# Sequence changes in a 65-residue minibinder against S1/P1 nuclease from Microbulbifer celer

The target is S1/P1 nuclease from Microbulbifer celer.

Target sequence: NSPDLVEHDNITQSQVAKFSVPLQCVLQAIHHYRARLADGRLSERERGEALLFLTHFVEDLHQPMHAGLREDRGGNDVAVTFFGEETNLHALWDTQLPERFINDWQVYAAQQPANITGSEQADWVASTPIEWLAESHGFAHNNAYVLRRELGQEYLEANRPVVEQRLRQGGVRLAAVIERALSKAD

Starting binder sequence: MSKLEIKKKYFILFLKIALAYVKKNKTKKNKEKIISIISEILEGIKNTEDFEKLSKFGEKILKKK

A model of the two together, with the target as the first chain:
């Protein structure tokens, strides 16, 4: 059902074991769907589907808890409250954290490109999917995992910039992947 | 708001940021094709059933989140 997967170089077995997301499958899926998007012989529908899956997996690599610890299932097993509401750390980053500061998601999306500098664009497009995963793990480790159970304003203020950066990085990187794929299909 | 609805909003957010980035790039080859493809996907995911099918397939590939 899945396409044939290609082994990813330069990552050790110990690094694979510590991520909550099967690194080999996600990185290989990105390579596969980039190739399908780049295949000028495929229909627009088939290439559109490839873009949909690319978007999904690029998005996954830009949510820090998707690169969280395997033993707690990326924070799913870490019970917390957020402004008094029960949740878990994984769901917090998937849902409650962005919901707290995004009111109109369409308007919010339209505003984000203005916050991306030329140097940021250059830096972000020069990186690779394995680096994106490592970045998310770093944010999970350094920012998302905390010792306190009751999270509120301090956690929001500390981590809103991380959420916003990852969203912008994900969008820019997705566009770069698409652009490169379509350039090859010519 | 359901988990699926939030995932869909995130998905739309990433696509719209990508679209805006492409629109800014005046000198890039295939700009109009990229805009067309992204716009088609944005139109297509208005149907929740299509998004569920693709999201479920993506989750299967991820295995053991």
């Amino acid at each position: 059902n899945s396409p044939d997967l290609v082994e990813h170089d330069n990552i050790t077995q110990s690094q694979v074991a510590k991520f909550s997301v099967p690194l080999q499958c996600v990185l290989q899926a990105i390579h596969h769907y980039r190739a399908r998007l780049a295949d000028g012989r495929l229909s627009e529908r088939e290439r559109g589907e490839a873009l949909l899956f690319l978007t999904h997996f690029v998005e996954d690599l830009h949510q820090p808890m998707h690169a969280g610890l395997r033993e707690d299932r990326g924070g799913n097993d870490v019970a917390v409250t957020f402004f008094g509401e029960e949740t878990n750390l994984h769901a917090l980053w998937d849902t409650q954290l962005p919901e707290r500061f995004i009111n109109d998601w369409q308007v919010y999306a339209a505003q984000q490109p203005a916050n991306i500098t030329g140097s940021e664009q250059a830096d972000w497009v020069a990186s690779t999917p394995i680096e994106w995963l490592a970045e998310s793990h770093g944010f999970a480790h350094n920012n998302a995992y905390v010792l306190r159970r009751e999270l509120g304003q301090e956690y929001l203020e500390a981590n809103r910039p991380v959420v916003e950066q990852r969203l912008r990085q994900g969008g820019v990187r997705l566009a770069a992947v698409i652009e490169r794929a379509l350039s090859k299909a010519d | 708001m359901s988990k699926l609805e939030i995932k869909k909003k995130y998905f739309i957010l990433f696509l719209k940021i990508a679209l805006a980035y492409v629109k800014k790039n005046k000198t890039k080859k295939n700009k109009e094709k990229i805009i067309s493809i992204i716009s088609e996907i944005l139109e297509g995911i208005k149907n929740t059933e299509d998004f569920e099918k693709l999201s479920k397939f993506g989750e299967k590939i991820l295995k053991k989140k």

The structures and effects described here are computed by a structure prediction model, not measured, and may not reflect real binding.

Round 1. Three changes are made to the starting design: F11S and A18L in helix 1, and K29R in the loop that follows. The binder's Phe11 packs against the target's Leu52, Thr55 and His56, and Ala18 against its Leu174 and Ala175, while Lys29 has no lasting contact. The result is a large predicted loss, and the starting design remains the working design. The model no longer places the binder reliably, so no new contacts can be read. One likely contributor is F11S, which puts a small polar side chain where a large aromatic one covered nonpolar surface.

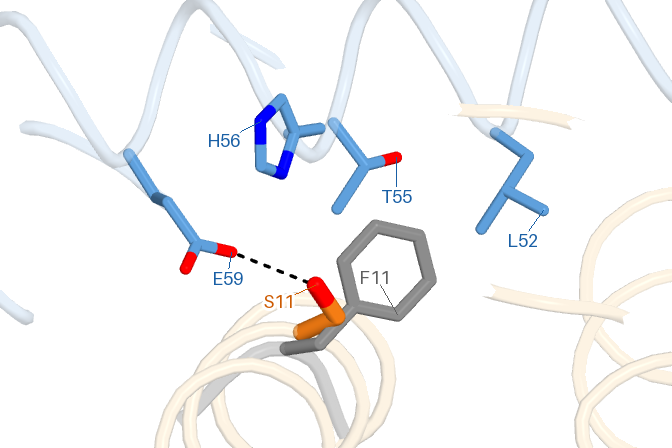
Close-up of F11S, with the old side chain in gray, the new one in orange and the target's Leu52, Thr55, His56 and Glu59 in blue. Here and below, any dashes link polar atoms that lie close in one sampled model; the description keeps to bonds found in a majority of the models.

Round 2. The changes are K9I and L15A in helix 1 and K33R in helix 2. In the working design, Lys9 packs on the target's Trp105, Leu15 on its Thr55, and Lys33 only grazes Leu182 and Asp186. Predicted affinity stays about level, and none of the three is kept. Ile9 now reaches Thr95, Pro98 and Glu99 as well as Trp105, and Arg33 forms a salt bridge with Asp186, though it also sits near the like-charged Arg47. Ala15 hardly meets the target, and Leu13 loses Tyr108 and Ala109. These gains and losses may simply offset one another.

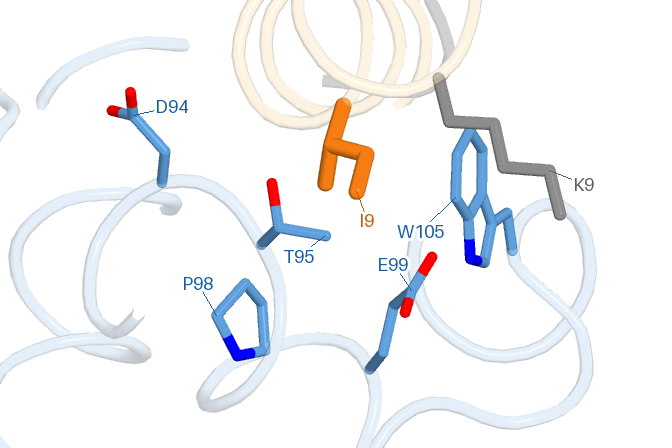
Close-up of K9I with the target's Asp94, Thr95, Pro98, Glu99 and Trp105.

Round 3. K7W in helix 1 is paired with I38Q in helix 2. Lys7 makes only slight contact with the target's Glu59, whereas Ile38 packs on its Ile178. The pair is predicted to weaken binding severely, so the working design stands. The binder again has no dependable placement, and the two effects cannot be separated. A plausible factor is the polar glutamine replacing a greasy side chain beside Ile178.

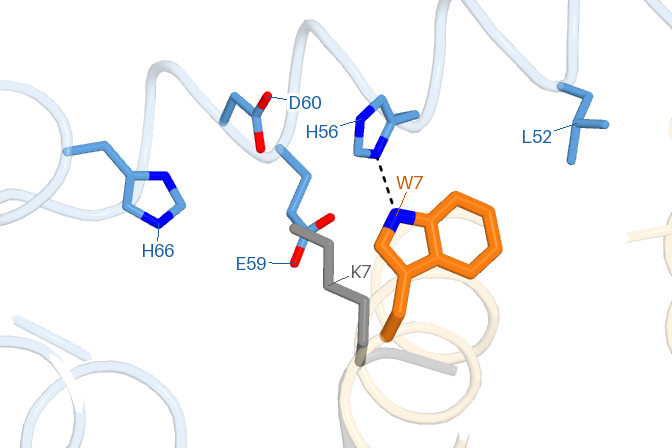
Close-up of K7W with the target's Leu52, His56, Glu59, Asp60 and His66.

Round 4. L13N in helix 1 is tried with I37V in helix 2. Leu13 packs on the target's Tyr108, Ala109 and Leu167, and Ile37 on its Leu51 and Leu182. This version is a poorer predicted binder and is set aside. Asn13 touches Trp105 instead of its former partners, and Val37 keeps Leu51 but loses Leu182. Tyr10 gains a hydrogen bond to the backbone of Asp94, which evidently does not compensate. Polar asparagine probably suits this largely nonpolar patch badly, though the shorter valine may also contribute.

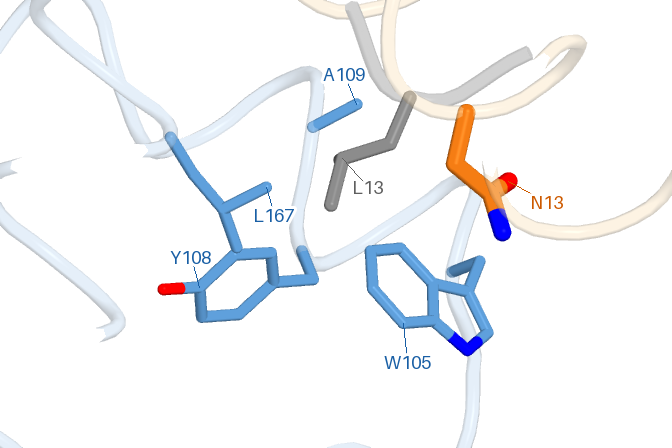
Close-up of L13N with the target's Trp105, Tyr108, Ala109 and Leu167.

Round 5. A single change, K28L, is made in the loop between helices 1 and 2. Lys28 barely meets the target's Glu179. The change is expected to help, by a plain margin, and the working design now carries K28L. Leu28 packs on Glu179, and neighboring Lys29 comes to rest there too, even as Asn30 loses its hydrogen bond to the backbone of Leu182. The likely reason is that nonpolar leucine can pack along the carbon part of the glutamate side chain, at less cost than burying a lysine.

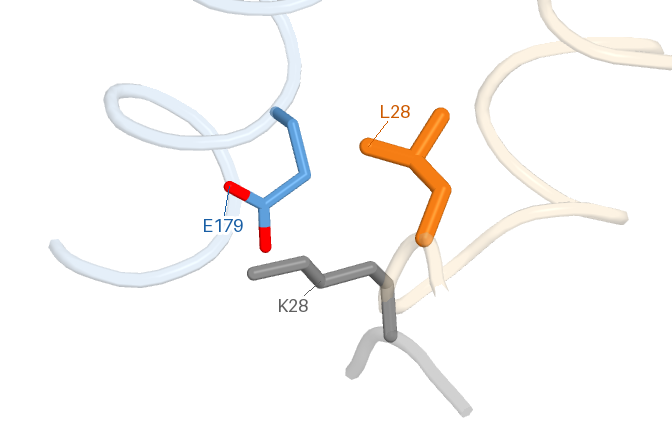
Close-up of K28L with the target's Glu179.

Round 6. L4N in helix 1 and E59N in helix 3 both alter binder residues with no steady contact to the target. The pair is predicted to be neutral, and the working design is unchanged. Neither asparagine finds a lasting partner. The only listed difference is that Lys33 no longer packs on the target's Leu182. Positions that face away from the target would be expected to matter little to binding, which fits this result.

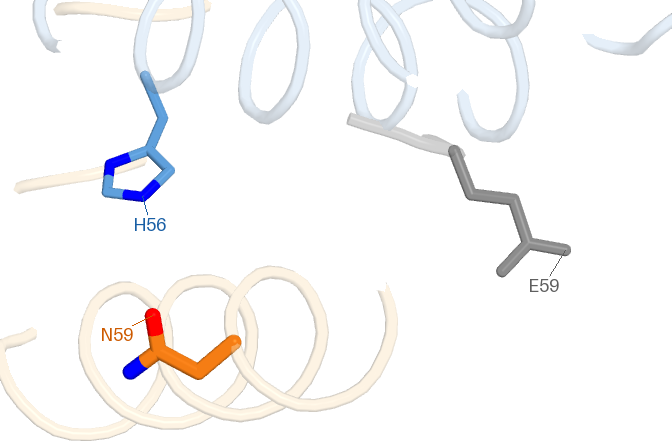
Close-up of the binder change E59N with the target's His56, the old binder laid onto the new pose.

Round 7. Y10N and F14G in helix 1 are combined with I34R in helix 2. Tyr10 packs on the target's Asp94, Thr95, Pro98 and Trp105 and hydrogen-bonds to the backbone of Asp94 and Thr95. Phe14 packs on Val58, Glu59, His62, Leu167 and Gly170, and Ile34 on Ile178 and Glu179. Predicted affinity decreases sharply, and all three changes are dropped. The model finds no trustworthy placement for the binder. Removing two aromatic side chains at once probably costs much of the packing along helix 1, but the share owed to each change is unknown.

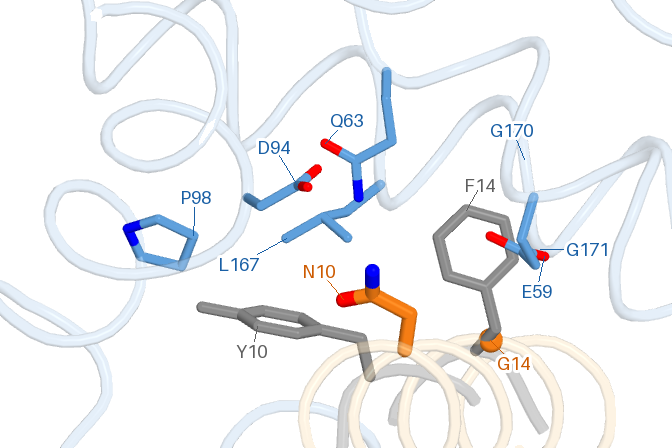
Close-up of Y10N and F14G with the target's Glu59, Gln63, Asp94, Pro98, Leu167, Gly170 and Gly171.

Round 8. I61F is made alone in helix 3, where Ile61 has no steady contact with the target in the working design. It makes no real difference to predicted binding and is not carried forward. Phe61 does pack on the target's Ala29 and Phe57, and nearby Leu62 picks up Val26 and Phe57. The contacts do not explain why this added packing brings no benefit.

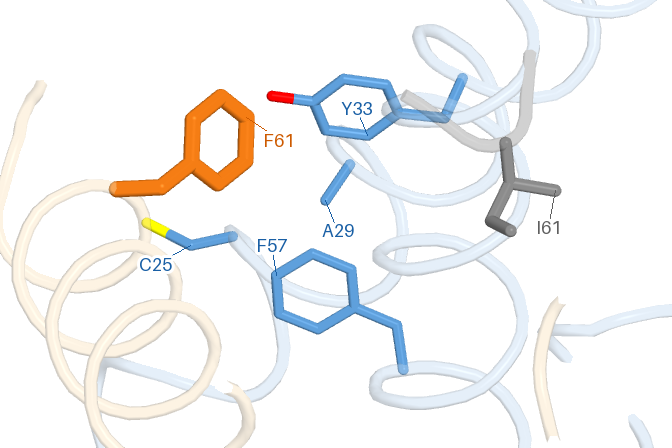
Close-up of I61F with the target's Cys25, Ala29, Tyr33 and Phe57, the old binder laid onto the new pose.

Round 9. K9D in helix 1 accompanies S55Q in helix 3. Lys9 packs on the target's Trp105, and Ser55 has no lasting contact. The pair is expected to hurt, and the working design keeps its lysine and serine. Asp9 still touches Trp105 but now lies near Glu99, while Gln55 remains without a partner. Tyr10 also shifts, losing Asp94 and Trp105 and meeting Glu59, Gln63 and Leu167. Repulsion between the negative charges of Asp9 and Glu99 is the likeliest cause.

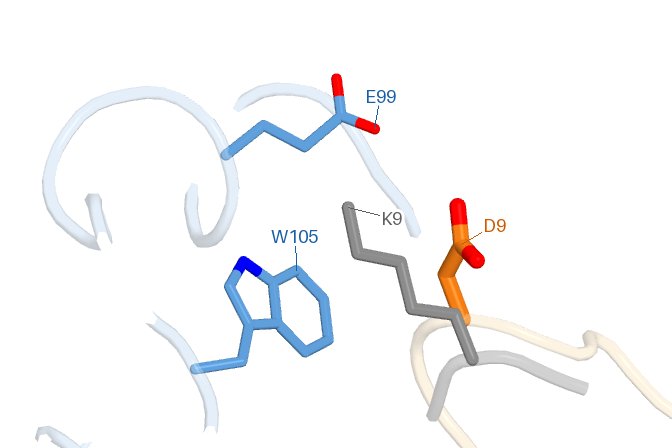
Close-up of K9D with the target's Glu99 and Trp105.

Round 10. L62S is tested by itself in helix 3. Leu62 has no steady contact with the target at this stage. Predicted binding is essentially unaltered, and the leucine stays. Ser62 only skims the target's Pro22, Cys25, Val26 and Phe57. With so little contact before or after, a neutral result is unsurprising.

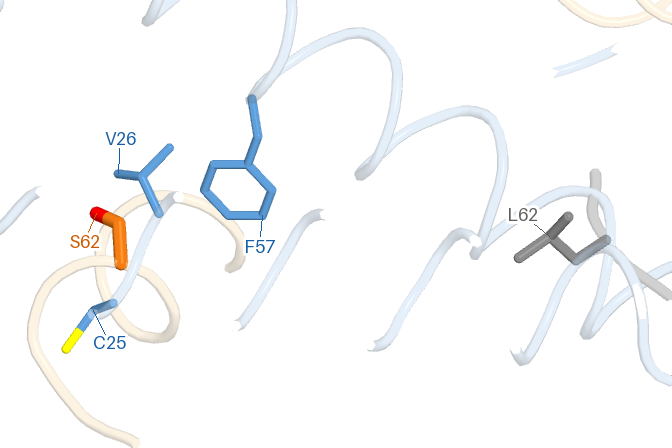
Close-up of L62S with the target's Cys25, Val26 and Phe57, the old binder laid onto the new pose.

Round 11. K65D reverses the charge of the binder's last residue, which has no steady partner on the target. The outcome is a predicted draw, and the working design is retained. Asp65 also finds nothing lasting to touch. A chain end free of the interface probably has little influence, whatever its charge.

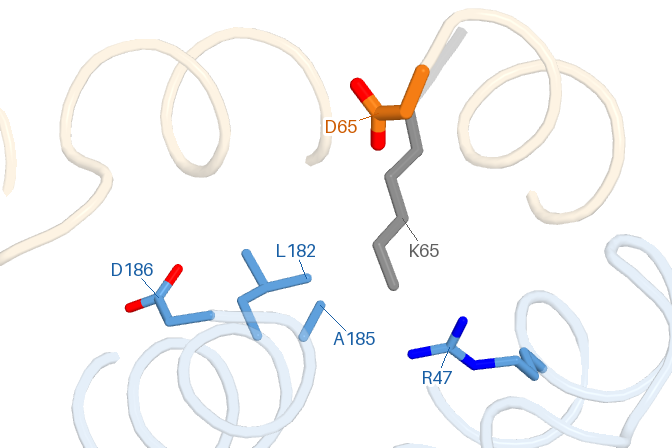
Close-up of K65D with the target's Arg47, Leu182, Ala185 and Asp186.

Round 12. L4M and L13I in helix 1 are joined by K29E in the loop. Leu4 touches nothing steadily, Leu13 packs on the target's Trp105, Ala109 and Leu167, and Lys29 packs on its Glu179. The trio is a poorer predicted binder, and the working design holds. The whole pose shifts: Ile13 keeps its partners and adds Tyr108, Glu29 leaves Glu179 and barely meets Lys184, and Tyr10 loses Asp94 and Pro98. The contacts at position 13 do not account for the loss, and the three changes cannot be told apart.

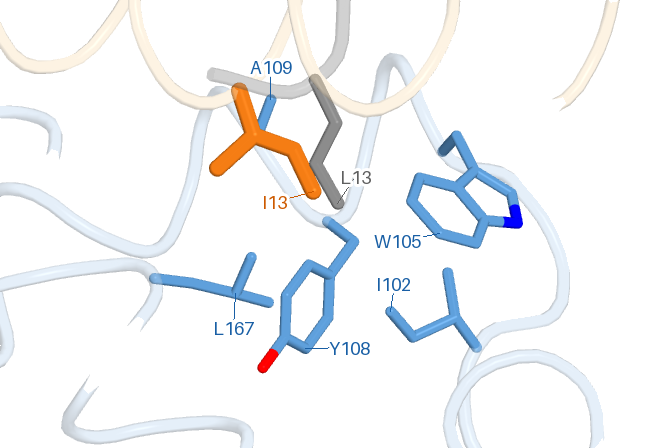
Close-up of L13I with the target's Ile102, Trp105, Tyr108, Ala109 and Leu167.

Round 13. L13F in helix 1 comes with E52V and L54I in helix 3. Leu13 packs on the target's Trp105, Ala109 and Leu167, Leu54 on its Leu52, and Glu52 on nothing steady. The combination is predicted to weaken binding, and it is not adopted. Phe13 gains Tyr108 and Ile54 gains Phe53, while Val52 stays without a partner and Lys29 loses Glu179. On paper the packing is at least as extensive as before, so the contacts leave this result unexplained.

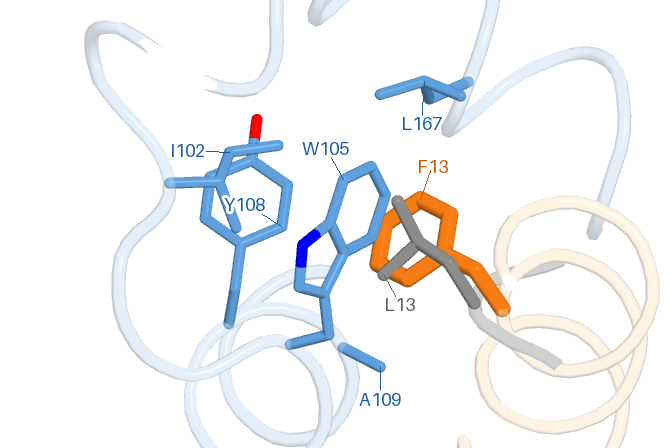
Close-up of L13F with the target's Ile102, Trp105, Tyr108, Ala109 and Leu167.

Round 14. N25K in the first loop, I41A in helix 2 and F57I in helix 3 are made together. Asn25 barely meets the target's Gln121, Ile41 packs on its Leu51 and Leu52, and the binder's Phe57 has no steady contact. A large predicted gain follows, and all three join K28L in the working design. The pose shifts. Lys25 hydrogen-bonds to Gln121, Ala41 keeps both leucines and adds Gly48, and Ile57 packs on Phe53. Smaller side chains at 41 and 57 may let the helices fit more closely, but no single change can claim the gain.

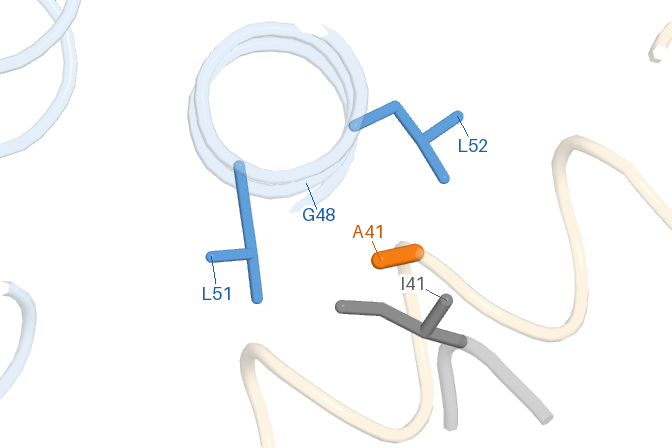
Close-up of I41A with the target's Gly48, Leu51 and Leu52.

Round 15. A18V in helix 1 is paired with I61F in helix 3. Ala18 packs on the target's Gly171 and Leu174, and Ile61, since the shift in pose, on its Tyr33, Phe53 and Phe57. Together they are expected to hurt, and the working design keeps alanine and isoleucine. Val18 adds Ala175, but Phe61 trades all its former partners for Gln28, Ala29 and His32. Phenylalanine may be too bulky for the place Ile61 now occupies, although A18V could share the blame.

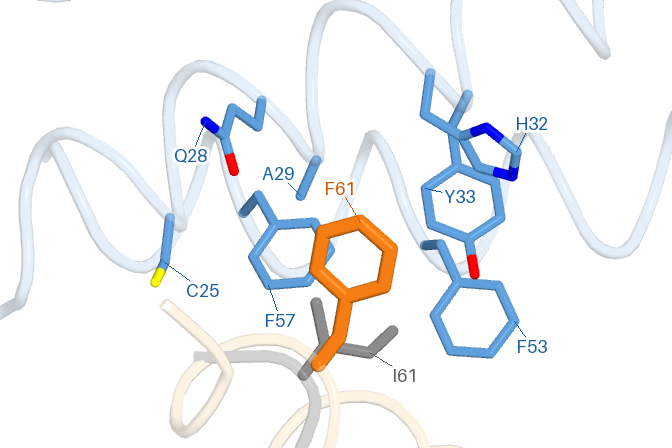
Close-up of I61F with the target's Cys25, Gln28, Ala29, His32, Tyr33, Phe53 and Phe57.

Round 16. S36D in helix 2 is combined with L54Q and L62Y in helix 3. Ser36 hydrogen-bonds to the target's Glu44, Leu54 packs on its Leu52 and Phe53, and Leu62 on its Cys25, Val26 and Phe57. The loss in predicted affinity is large, and none of the changes is kept. Asp36 has no steady partner, Gln54 loses Phe53, and Tyr62 gains Pro22 and a hydrogen bond to Asp60. A negative charge at position 36 probably sits poorly near Glu44, but the separate costs are not resolved.

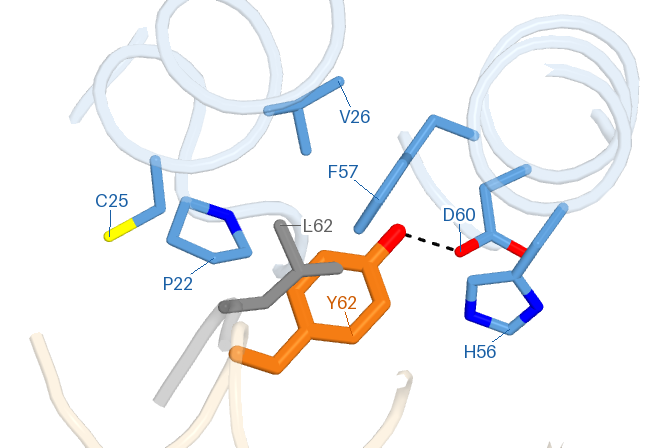
Close-up of L62Y with the target's Pro22, Cys25, Val26, His56, Phe57 and Asp60.

Round 17. Y21F in helix 1 and E40Y in helix 2 are tried as a pair. Tyr21 hydrogen-bonds to the target's Gln121 and packs on Gln121, Val172 and Ala175, and the binder's Glu40 packs on Glu44. Predicted binding is much the same, and the working design is left as it is. Phe21 gives up the hydrogen bond and Ala175 but gains Pro113 and Ile116, and Tyr40 still packs on Glu44. Added nonpolar contact may offset the lost hydrogen bond.

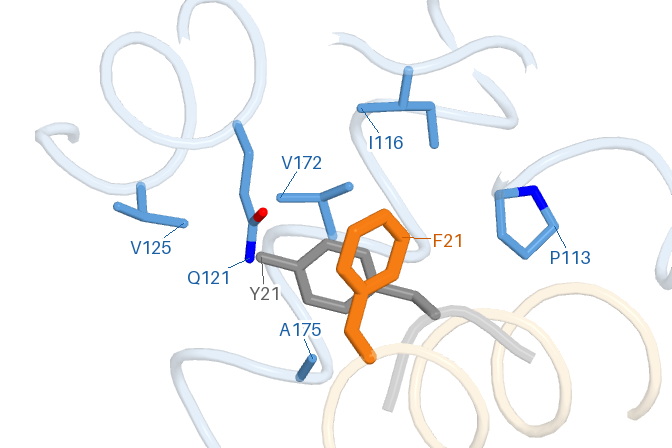
Close-up of Y21F with the target's Pro113, Ile116, Gln121, Val125, Val172 and Ala175.

Round 18. K33L in helix 2 is made with G58A in helix 3. Lys33 packs on the target's Leu182, and Gly58 only brushes Phe53, His56 and Phe57. The pair is predicted to strengthen binding plainly, and both changes enter the working design. Leu33 keeps Leu182, Ala58 now packs on all three of its neighbors, and Lys25 forms a salt bridge with Glu179. Greater nonpolar contact is the probable reason, though the two contributions are not separated.

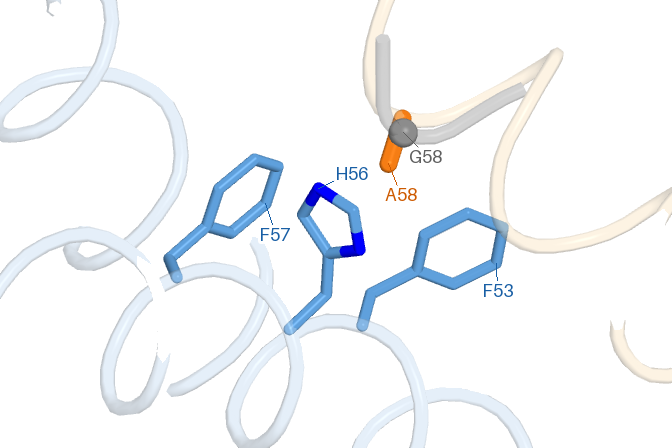
Close-up of G58A with the target's Phe53, His56 and Phe57.

The design from round 18 is the overall best, with a predicted affinity far above that of the start. It carries N25K, K28L, K33L, I41A, F57I and G58A.

Best binder sequence: MSKLEIKKKYFILFLKIALAYVKKKKTLKNKELIISIISEALEGIKNTEDFEKLSKIAEKILKKK

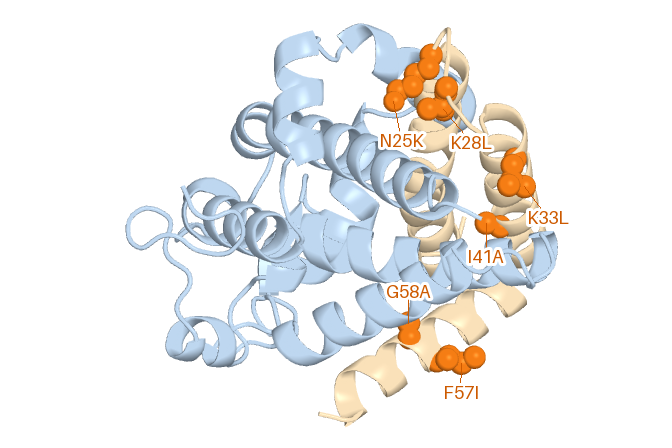
The whole final complex, with the target in pale blue, the binder in pale orange and the side chains that differ from the start as orange spheres.

What this target wants from a binder, as far as these predictions show, is a largely nonpolar surface spread over three helices. In helix 1, they favor keeping the aromatic Tyr10, Phe11 and Phe14 against the target's Thr55, His56, His62 and Leu167. Leucine is the safest choice at 13, since asparagine, isoleucine and phenylalanine all accompany losses, though always beside other changes. Small alanine is likewise favored at 18. Position 21 accepts tyrosine or phenylalanine.

In the loop and helix 2, leucine at 28 has the clearest support because it was tested alone. Leucine at 33, greasy residues at 34, 37 and 38, and small alanine at 41 suit the surface formed by Leu51, Leu52, Ile178 and Leu182. In helix 3, Leu54, Ile57, Ala58 and Ile61 serve the patch around Phe53 and Phe57, while the need for leucine at 62 is less certain.

Charge pays at the edges, where Lys7 and Lys25 pair with the target's Asp94 and Glu179. The predictions advise against negative charge at 9, near Glu99, and probably at 36, near Glu44. They also caution against polar replacements within the nonpolar core, but most of these lessons come from combined changes and remain tentative.